# Fitting a helical minibinder to a receiver domain

A strand on a protein's surface poses a mixed chemical problem: its side chains offer nonpolar surface, while its exposed backbone needs hydrogen-bond partners. A helix, whose own backbone is already paired, must meet both demands with side chains. Here a 92-residue minibinder faced such a strand, with neighbouring loops and a helix, on the Cyclic-phosphate processing Receiver domain-containing protein from Bacillaceae.

Target sequence: MKLFVDDTRPVPYGFLLANSADEAISLCEQHHFDLISLDFNLGFRKKTGLDFIKEFINRGLYVAHINIHSDDQIDVRYIIEEINLAIIEGKLNKEMMITRISY

Starting binder: MTLEELASELRDLIKEGQRLANEAGRSGDREDIRLKDRFLEFSFDAAEFLAKVEEKGEATEEEKARLERYAREARRYIRRIRRVLRRQRAAA

In silico complex, binder last:
């Protein structure tokens, strides 16, 4: 299963959609996903993709492949840095694949 | 080599390379971090090109050649990163 976390873009074929960080977490607790594709900006004054990834890690959830489809390089770097820290701390898979694919 | 074989090899190289690059960047050394960042940027370009080719279901000979170039470059990065990691271990 593939998860697309975005508040504005149309969901790509073959993905389930989450419009918020909280919805994405809820779906990850209900299903096993092989790929999660994140946007950083999930709406004005809303939790972000960074907030999602922090909560994902805190709950001990796992995925083999994280994609970051945000356009903003600073936003992407925040997410990558959080993932790298979690890998170092043994909270995420060391062999996790990280990509920047536009779906 | 088939598209499936090239894709599998390139994905494996990207995964291994990202793991090694992240480890090398832990040193905090400016040059090690720069190498990690360069590999990550390279790997993003490679993965995106691969995804676009795979979406079509077949690759031209030129596209296969480009995938092979990505794989060769990934191997060069991995060798360099492994040398960095050996140096770090020797210094510890």
């Amino acid at each position: 299963m593939k998860l697309f976390v975005d508040d504005t873009r149309p969901v790509p074929y073959g993905f389930l959609l989450a419009n918020s960080a909280d919805e994405a977490i809820s779906l990850c607790e209900q299903h096993h996903f092989d790929l999660i594709s994140l946007d950083f900006n999930l709406g004005f004054r809303k939790k972000t993709g960074l907030d999602f990834i922090k909560e994902f890690i805190n709950r001990g959830l796992y995925v083999a492949h994280i994609n970051i489809h945000s356009d903003d390089q600073i936003d992407v770097r925040y997410i990558i840095e959080e993932i790298n820290l979690a890998i170092i701390e043994g909270k995420l898979n060391k062999e996790m694949m990280i990509t920047r694919i536009s779906y | 080599m088939t598209l499936e074989e090239l894709a599998s090899e390139l994905r494996d190289l990207i995964k291994e390379g990202q793991r090694l690059a992240n480890e090398a960047g832990r040193s905090g050394d400016r040059e090690d971090i720069r190498l990690k960042d360069r590999f990550l940027e390279f790997s993003f370009d490679a993965a995106e090109f691969l995804a676009k080719v795979e979406e079509k279901g077949e690759a031209t000979e030129e596209e296969k050649a480009r995938l092979e170039r990505y794989a060769r470059e990934a191997r060069r990065y991995i060798r360099r990163i492994r040398r960095v990691l050996r140096r770090q271990r020797a210094a510890a």

All structures and binding effects described here came from a predictive model, and none was measured at the bench. Each candidate was made from, and compared with, the best design at that point, called the parent.

## Candidate 1: F44M

F44, on binder helix 2, lay against target I80, I98, T99 and R100. The predicted effect of F44M was to reduce binding. The model could not place the variant reliably, perhaps because flexible methionine filled this site less well than a flat, rigid ring. F44 stayed.

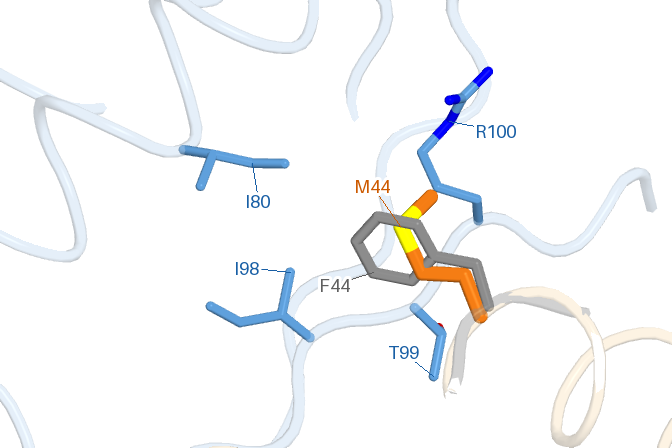
F44M laid onto the parent's pose near target I80, I98, T99 and R100, with the old side chain gray, the new one orange and target residues blue. Only one of the repeated predictions is pictured each time, with dashes for its possible hydrogen bonds; the text follows the consensus of the predictions, so the two can differ.

## Candidate 2: R11W

R11, on binder helix 1, only grazed target M97. Once R11W was made, the binder was expected to bind far better. The tryptophan rested on M97, binder E48 gained a hydrogen bond to target S102, and binder K15 eased away from M97. The broad indole probably covered methionine's nonpolar side chain better than charged arginine had. This became the parent.

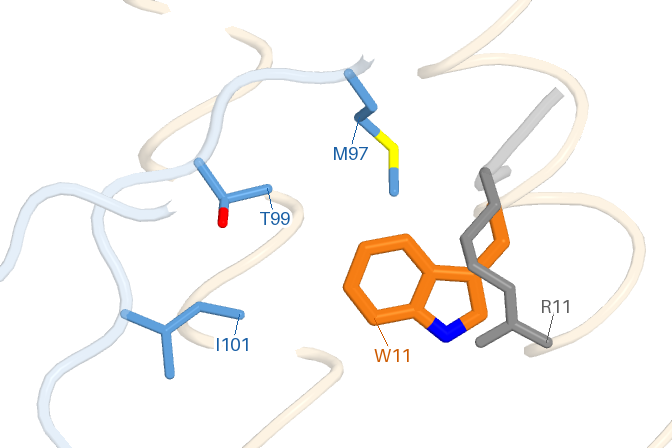
R11W with target M97, T99 and I101.

## Candidate 3: K36L and A51L

On helix 2, K36 brushed target N84 and A51 sat against target I101. According to the prediction, K36L with A51L made the binder far worse at holding the target. No dependable pose emerged. Leucine may have crowded I101, but the pair left the cause unresolved.

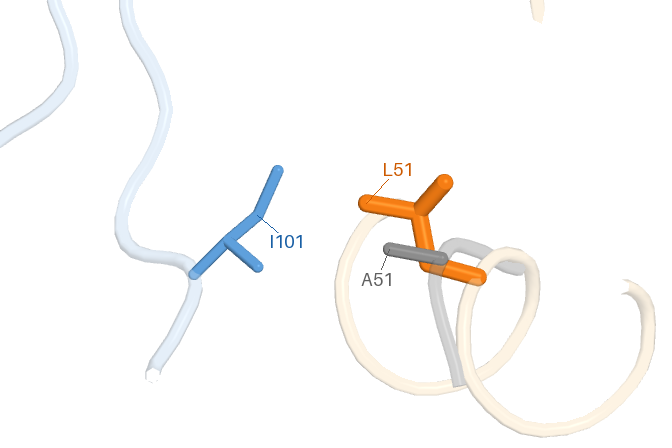
A51L with target I101.

## Candidate 4: L40H

L40, on helix 2, had no consistent contact with the target. With L40H in place, modelled binding was much weaker than the parent's. Histidine just reached target N84, which hardly explained the loss. A polar ring may have disturbed nonpolar packing one turn from binder F44.

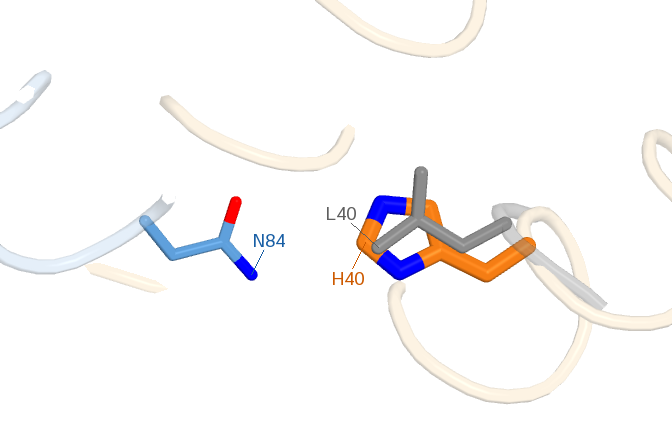
L40H with target N84.

## Candidate 5: A51I

The methyl group of binder A51 met target I101. The computed effect of A51I was to reduce binding sharply. Isoleucine still touched I101, but the pose shifted, and binder I14, A47 and E48 lost their respective contacts with target M97, T99 and S102. The extra bulk seemed to lever the binder out of position.

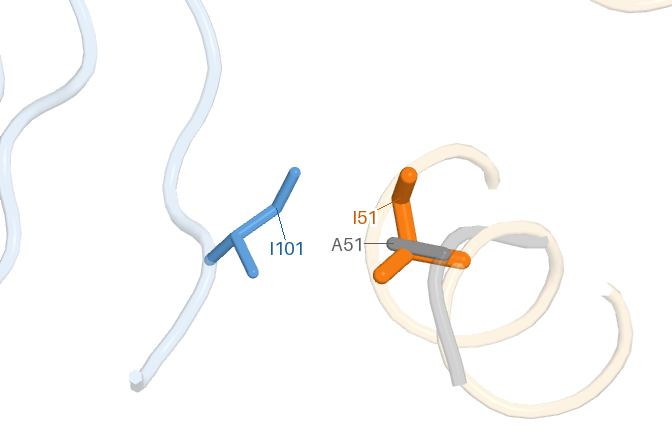
A51I with target I101.

## Candidate 6: R19K and F44W

R19, on helix 1, skimmed target K94 and E95, while F44 occupied its site beside target I80. With R19K and F44W made, the binder was predicted to bind far worse. Lysine formed a salt bridge with E95. Tryptophan contacted target I80, T99 and R100 and hydrogen-bonded to the I98 backbone, but binder E48 lost its bond to S102. The larger ring may have fitted poorly, although neither substitution was tested alone.

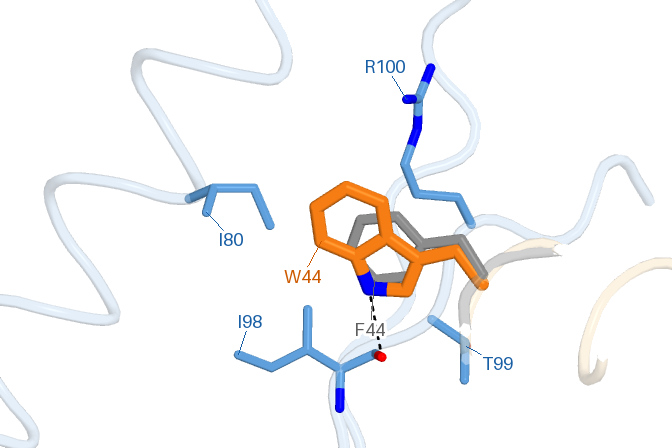
F44W with target I80, I98, T99 and R100.

## Candidate 7: K15Y

K15, on helix 1, lightly touched target E95 and M97. In the prediction, K15Y made the binder worse at holding the target. Tyrosine lay against both residues and hydrogen-bonded to E95, so the contacts did not account for the decline.

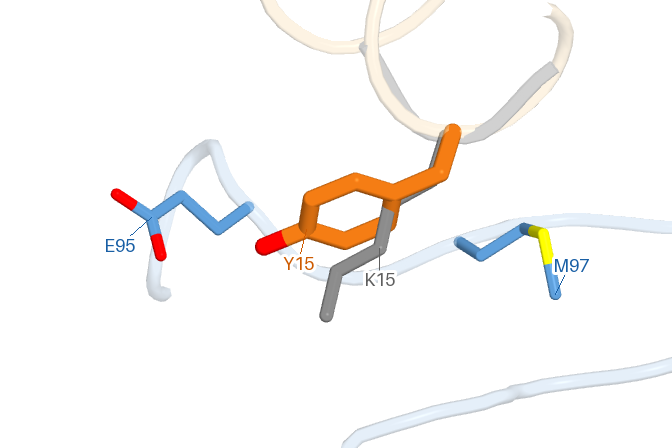
K15Y with target E95 and M97.

## Candidate 8: K36F

Binder K36 made only glancing contact with N84 on the target helix. With K36F in place, computed binding was weaker than the parent's. The ring settled on N84, binder R19 gained a salt bridge to target E95, and binder L40 reached target I80. Covering a polar amide with a nonpolar group may have cost more than these contacts returned.

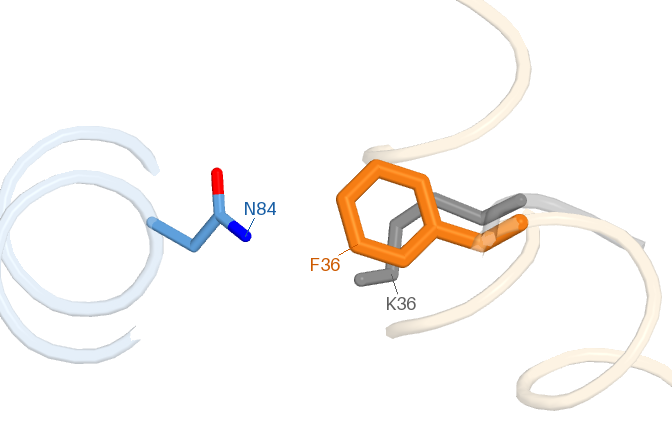
K36F with target N84.

## Candidate 9: A51V

The parent still had A51 against target I101. The modelled effect of A51V was to reduce binding. Valine kept that contact, but the bond from binder E48 to target S102 disappeared. The penalty was milder than with isoleucine or the leucine-containing pair, suggesting that it grew with side-chain size.

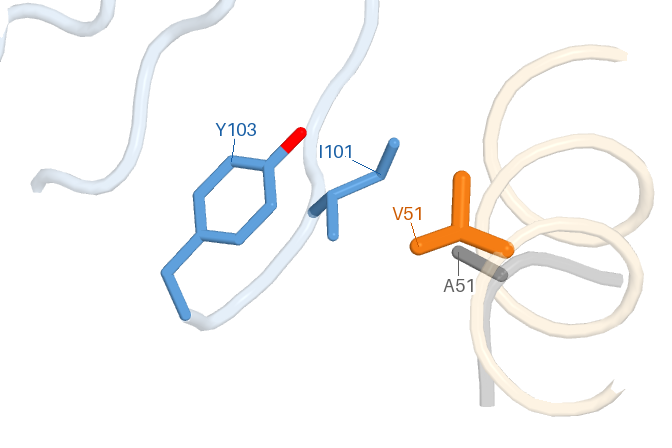
A51V with target I101 and Y103.

## Candidate 10: A47F

A47, on helix 2, rested against target T99. Once A47F was made, the binder was expected to bind far worse. Phenylalanine spanned target M97 and T99, and binder W11, K15 and N22 gained contacts with target H65, M97 and I87, respectively. Meanwhile binder I14, R26 and E48 lost theirs with M97, I88 and S102. The ring apparently found room only by rearranging the interface.

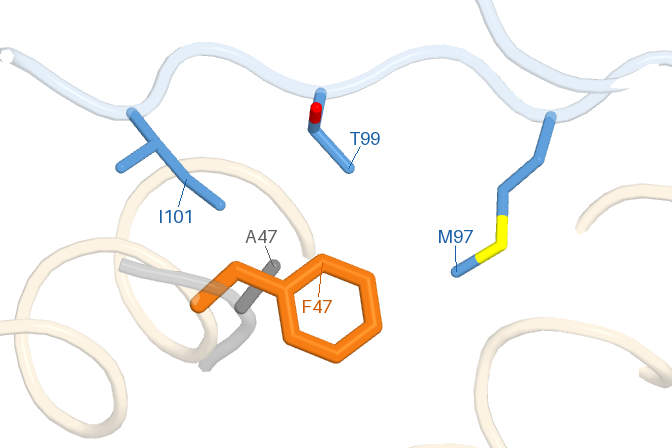
A47F with target M97, T99 and I101.

## Candidate 11: Q18W and F44W

Q18, on helix 1, hydrogen-bonded to the backbone of target I98, a residue that binder F44 also touched. According to the prediction, Q18W with F44W left the binder far worse at holding the target. Its placement was uncertain. Losing the amide's hydrogen bond and crowding the strand with indoles were both plausible causes.

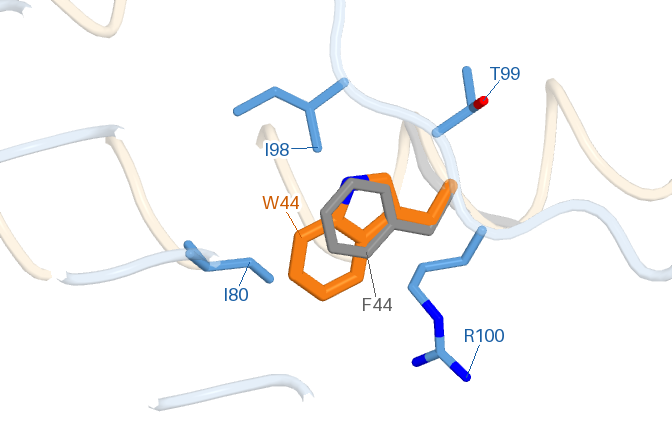
F44W laid onto the parent's pose, with target I80, I98, T99 and R100.

## Candidate 12: D37R

D37, on helix 2, formed a salt bridge with target R77. With D37R in place, predicted binding was stronger than the parent's. Arginine had no lasting target contact. Binder N22, however, now touched target I87 and hydrogen-bonded to the K94 backbone, while binder R26 left target I88. Releasing the salt bridge may have let helix 1 settle more favorably. The new parent carried R11W and D37R.

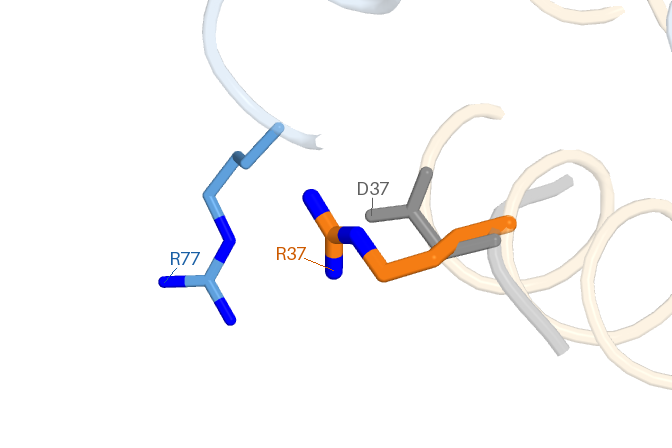
D37R with target R77.

## Candidate 13: I14V

I14, on helix 1, leaned on target M97. The computed effect of I14V on binding was essentially nothing. Valine preserved the contact, so isoleucine's extra carbon seemed dispensable. The parent kept I14.

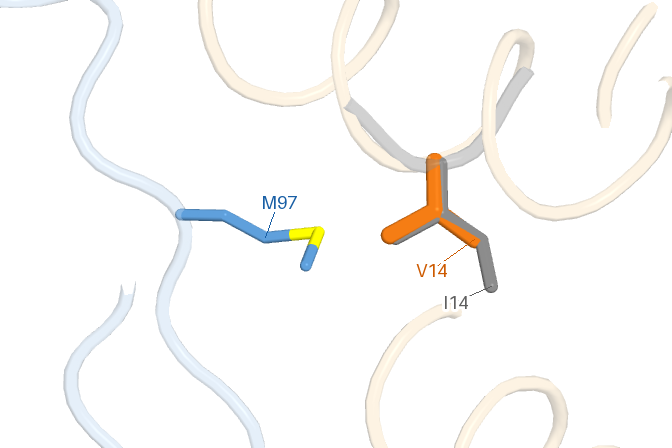
I14V with target M97.

## Candidate 14: I14F and K15D

Binder I14 contacted target M97, and K15 grazed both M97 and E95. With I14F and K15D made, the binder was predicted to bind far worse. No reliable arrangement was found. Phenylalanine might have crowded M97, or aspartate might have repelled E95.

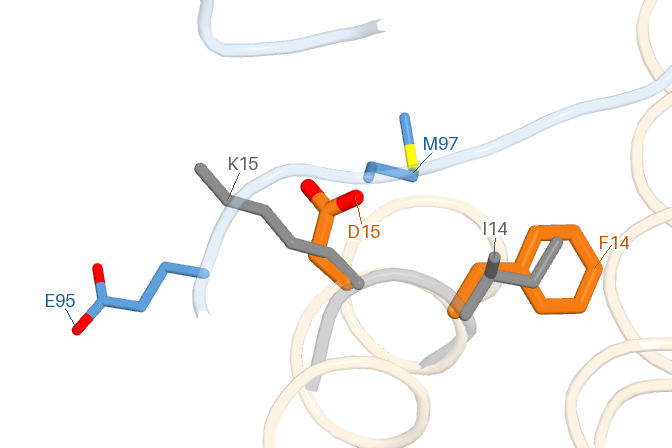
I14F and K15D laid onto the parent's pose, with target E95 and M97.

## Candidate 15: R19K and E48S

In this parent, R19 lay against target E95, and E48 on helix 2 brushed target R100, I101 and S102. According to the model, R19K with E48S made the binder much worse at holding the target. The pose was unresolved. Serine may have been too short to reach S102, but R19K had also appeared in an unfavorable pair earlier and could have contributed.

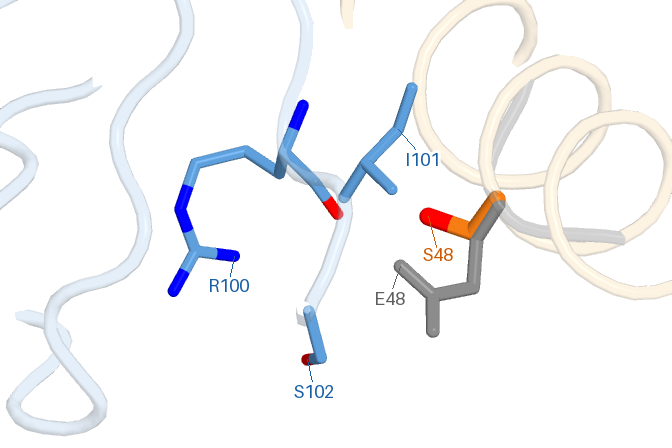
E48S laid onto the parent's pose, with target R100, I101 and S102.

## Candidate 16: R19A and G25A

On helix 1, R19 touched target E95, while G25 had no regular target partner. With R19A and G25A in place, modelled binding was stronger than the parent's. A19 still met E95 and A25 gained no steady contact, so the contacts explained little. Alanine favors a helix more than glycine does and may have steadied helix 1, though neither substitution was isolated. Both were carried forward.

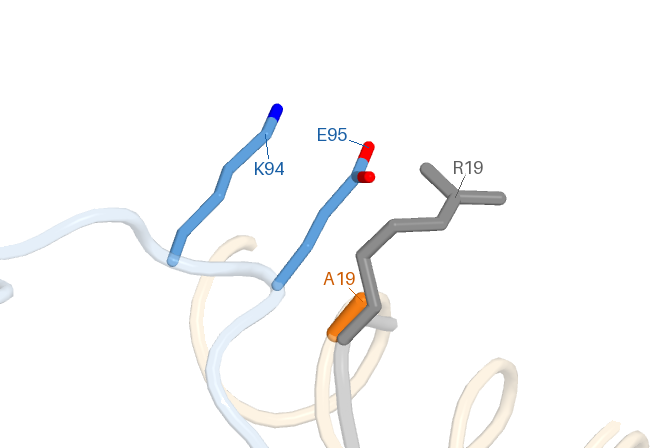
R19A with target K94 and E95.

## Candidate 17: K15W and A19N

Binder K15 now rested on target M97, and A19 on target E95. The predicted effect of K15W with A19N was to reduce binding. The binder took a different pose, with tryptophan against target Y13, asparagine against P10 and V11, and both hydrogen-bonded to the V11 backbone. The pair may have suited the original site poorly, and it was set aside.

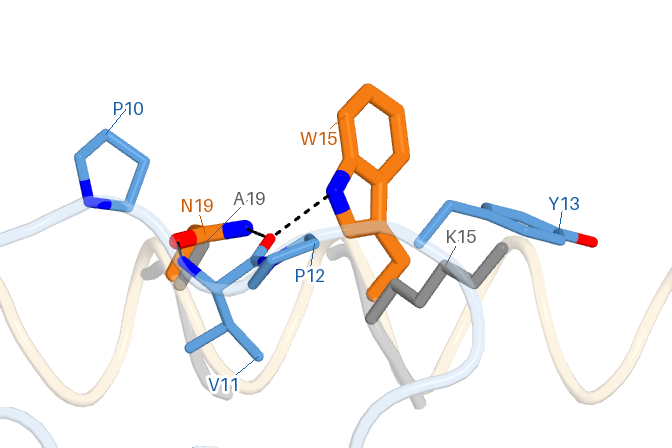
K15W and A19N with target P10, V11, P12 and Y13, the old binder laid onto the new pose.

## The resulting design

Candidate 16, carrying R11W, R19A, G25A and D37R, ranked highest. Its predicted binding was far better than the start's, and its interface was modelled with confidence.

Final binder: MTLEELASELWDLIKEGQALANEAARSGDREDIRLKRRFLEFSFDAAEFLAKVEEKGEATEEEKARLERYAREARRYIRRIRRVLRRQRAAA

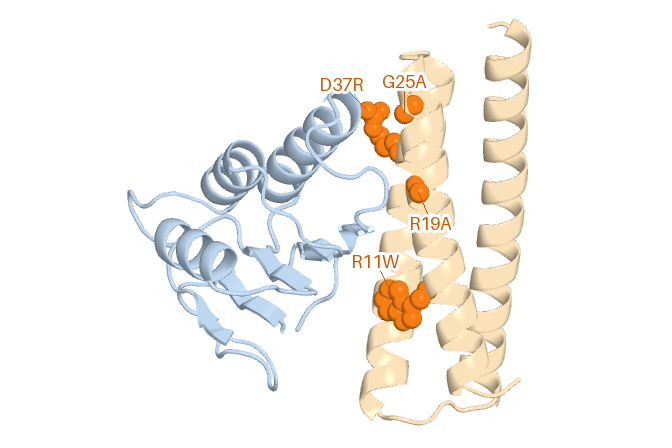
The final complex, with the target pale blue, the binder pale orange and side chains that differ from the start as orange spheres.

## What this target wants from a binder

The predictions favored nonpolar cover along the target strand. On binder helix 1, that meant tryptophan at 11 and isoleucine or valine at 14, both against target M97. On helix 2, it meant phenylalanine at 44 between target I80 and the strand, with alanines at 47 and 51 opposite T99 and I101.

Polar contacts framed this core in the best model, although their separate contributions were not established. The amides of binder Q18 and N22 met the target backbone at I98 and K94. Binder E23 formed a salt bridge with K94, while K36 and E48 hydrogen-bonded to target N84 and S102. The predictions also preferred arginine to aspartate at binder position 37, and favored alanines at 19 and 25 as a pair.

They argued against added bulk at 47 or 51, replacing F44, histidine at 40, and aromatic rings at 15 or 36. Several lower-ranked candidates gained contacts, so a new hydrogen bond or salt bridge was, by itself, a poor guide to predicted binding.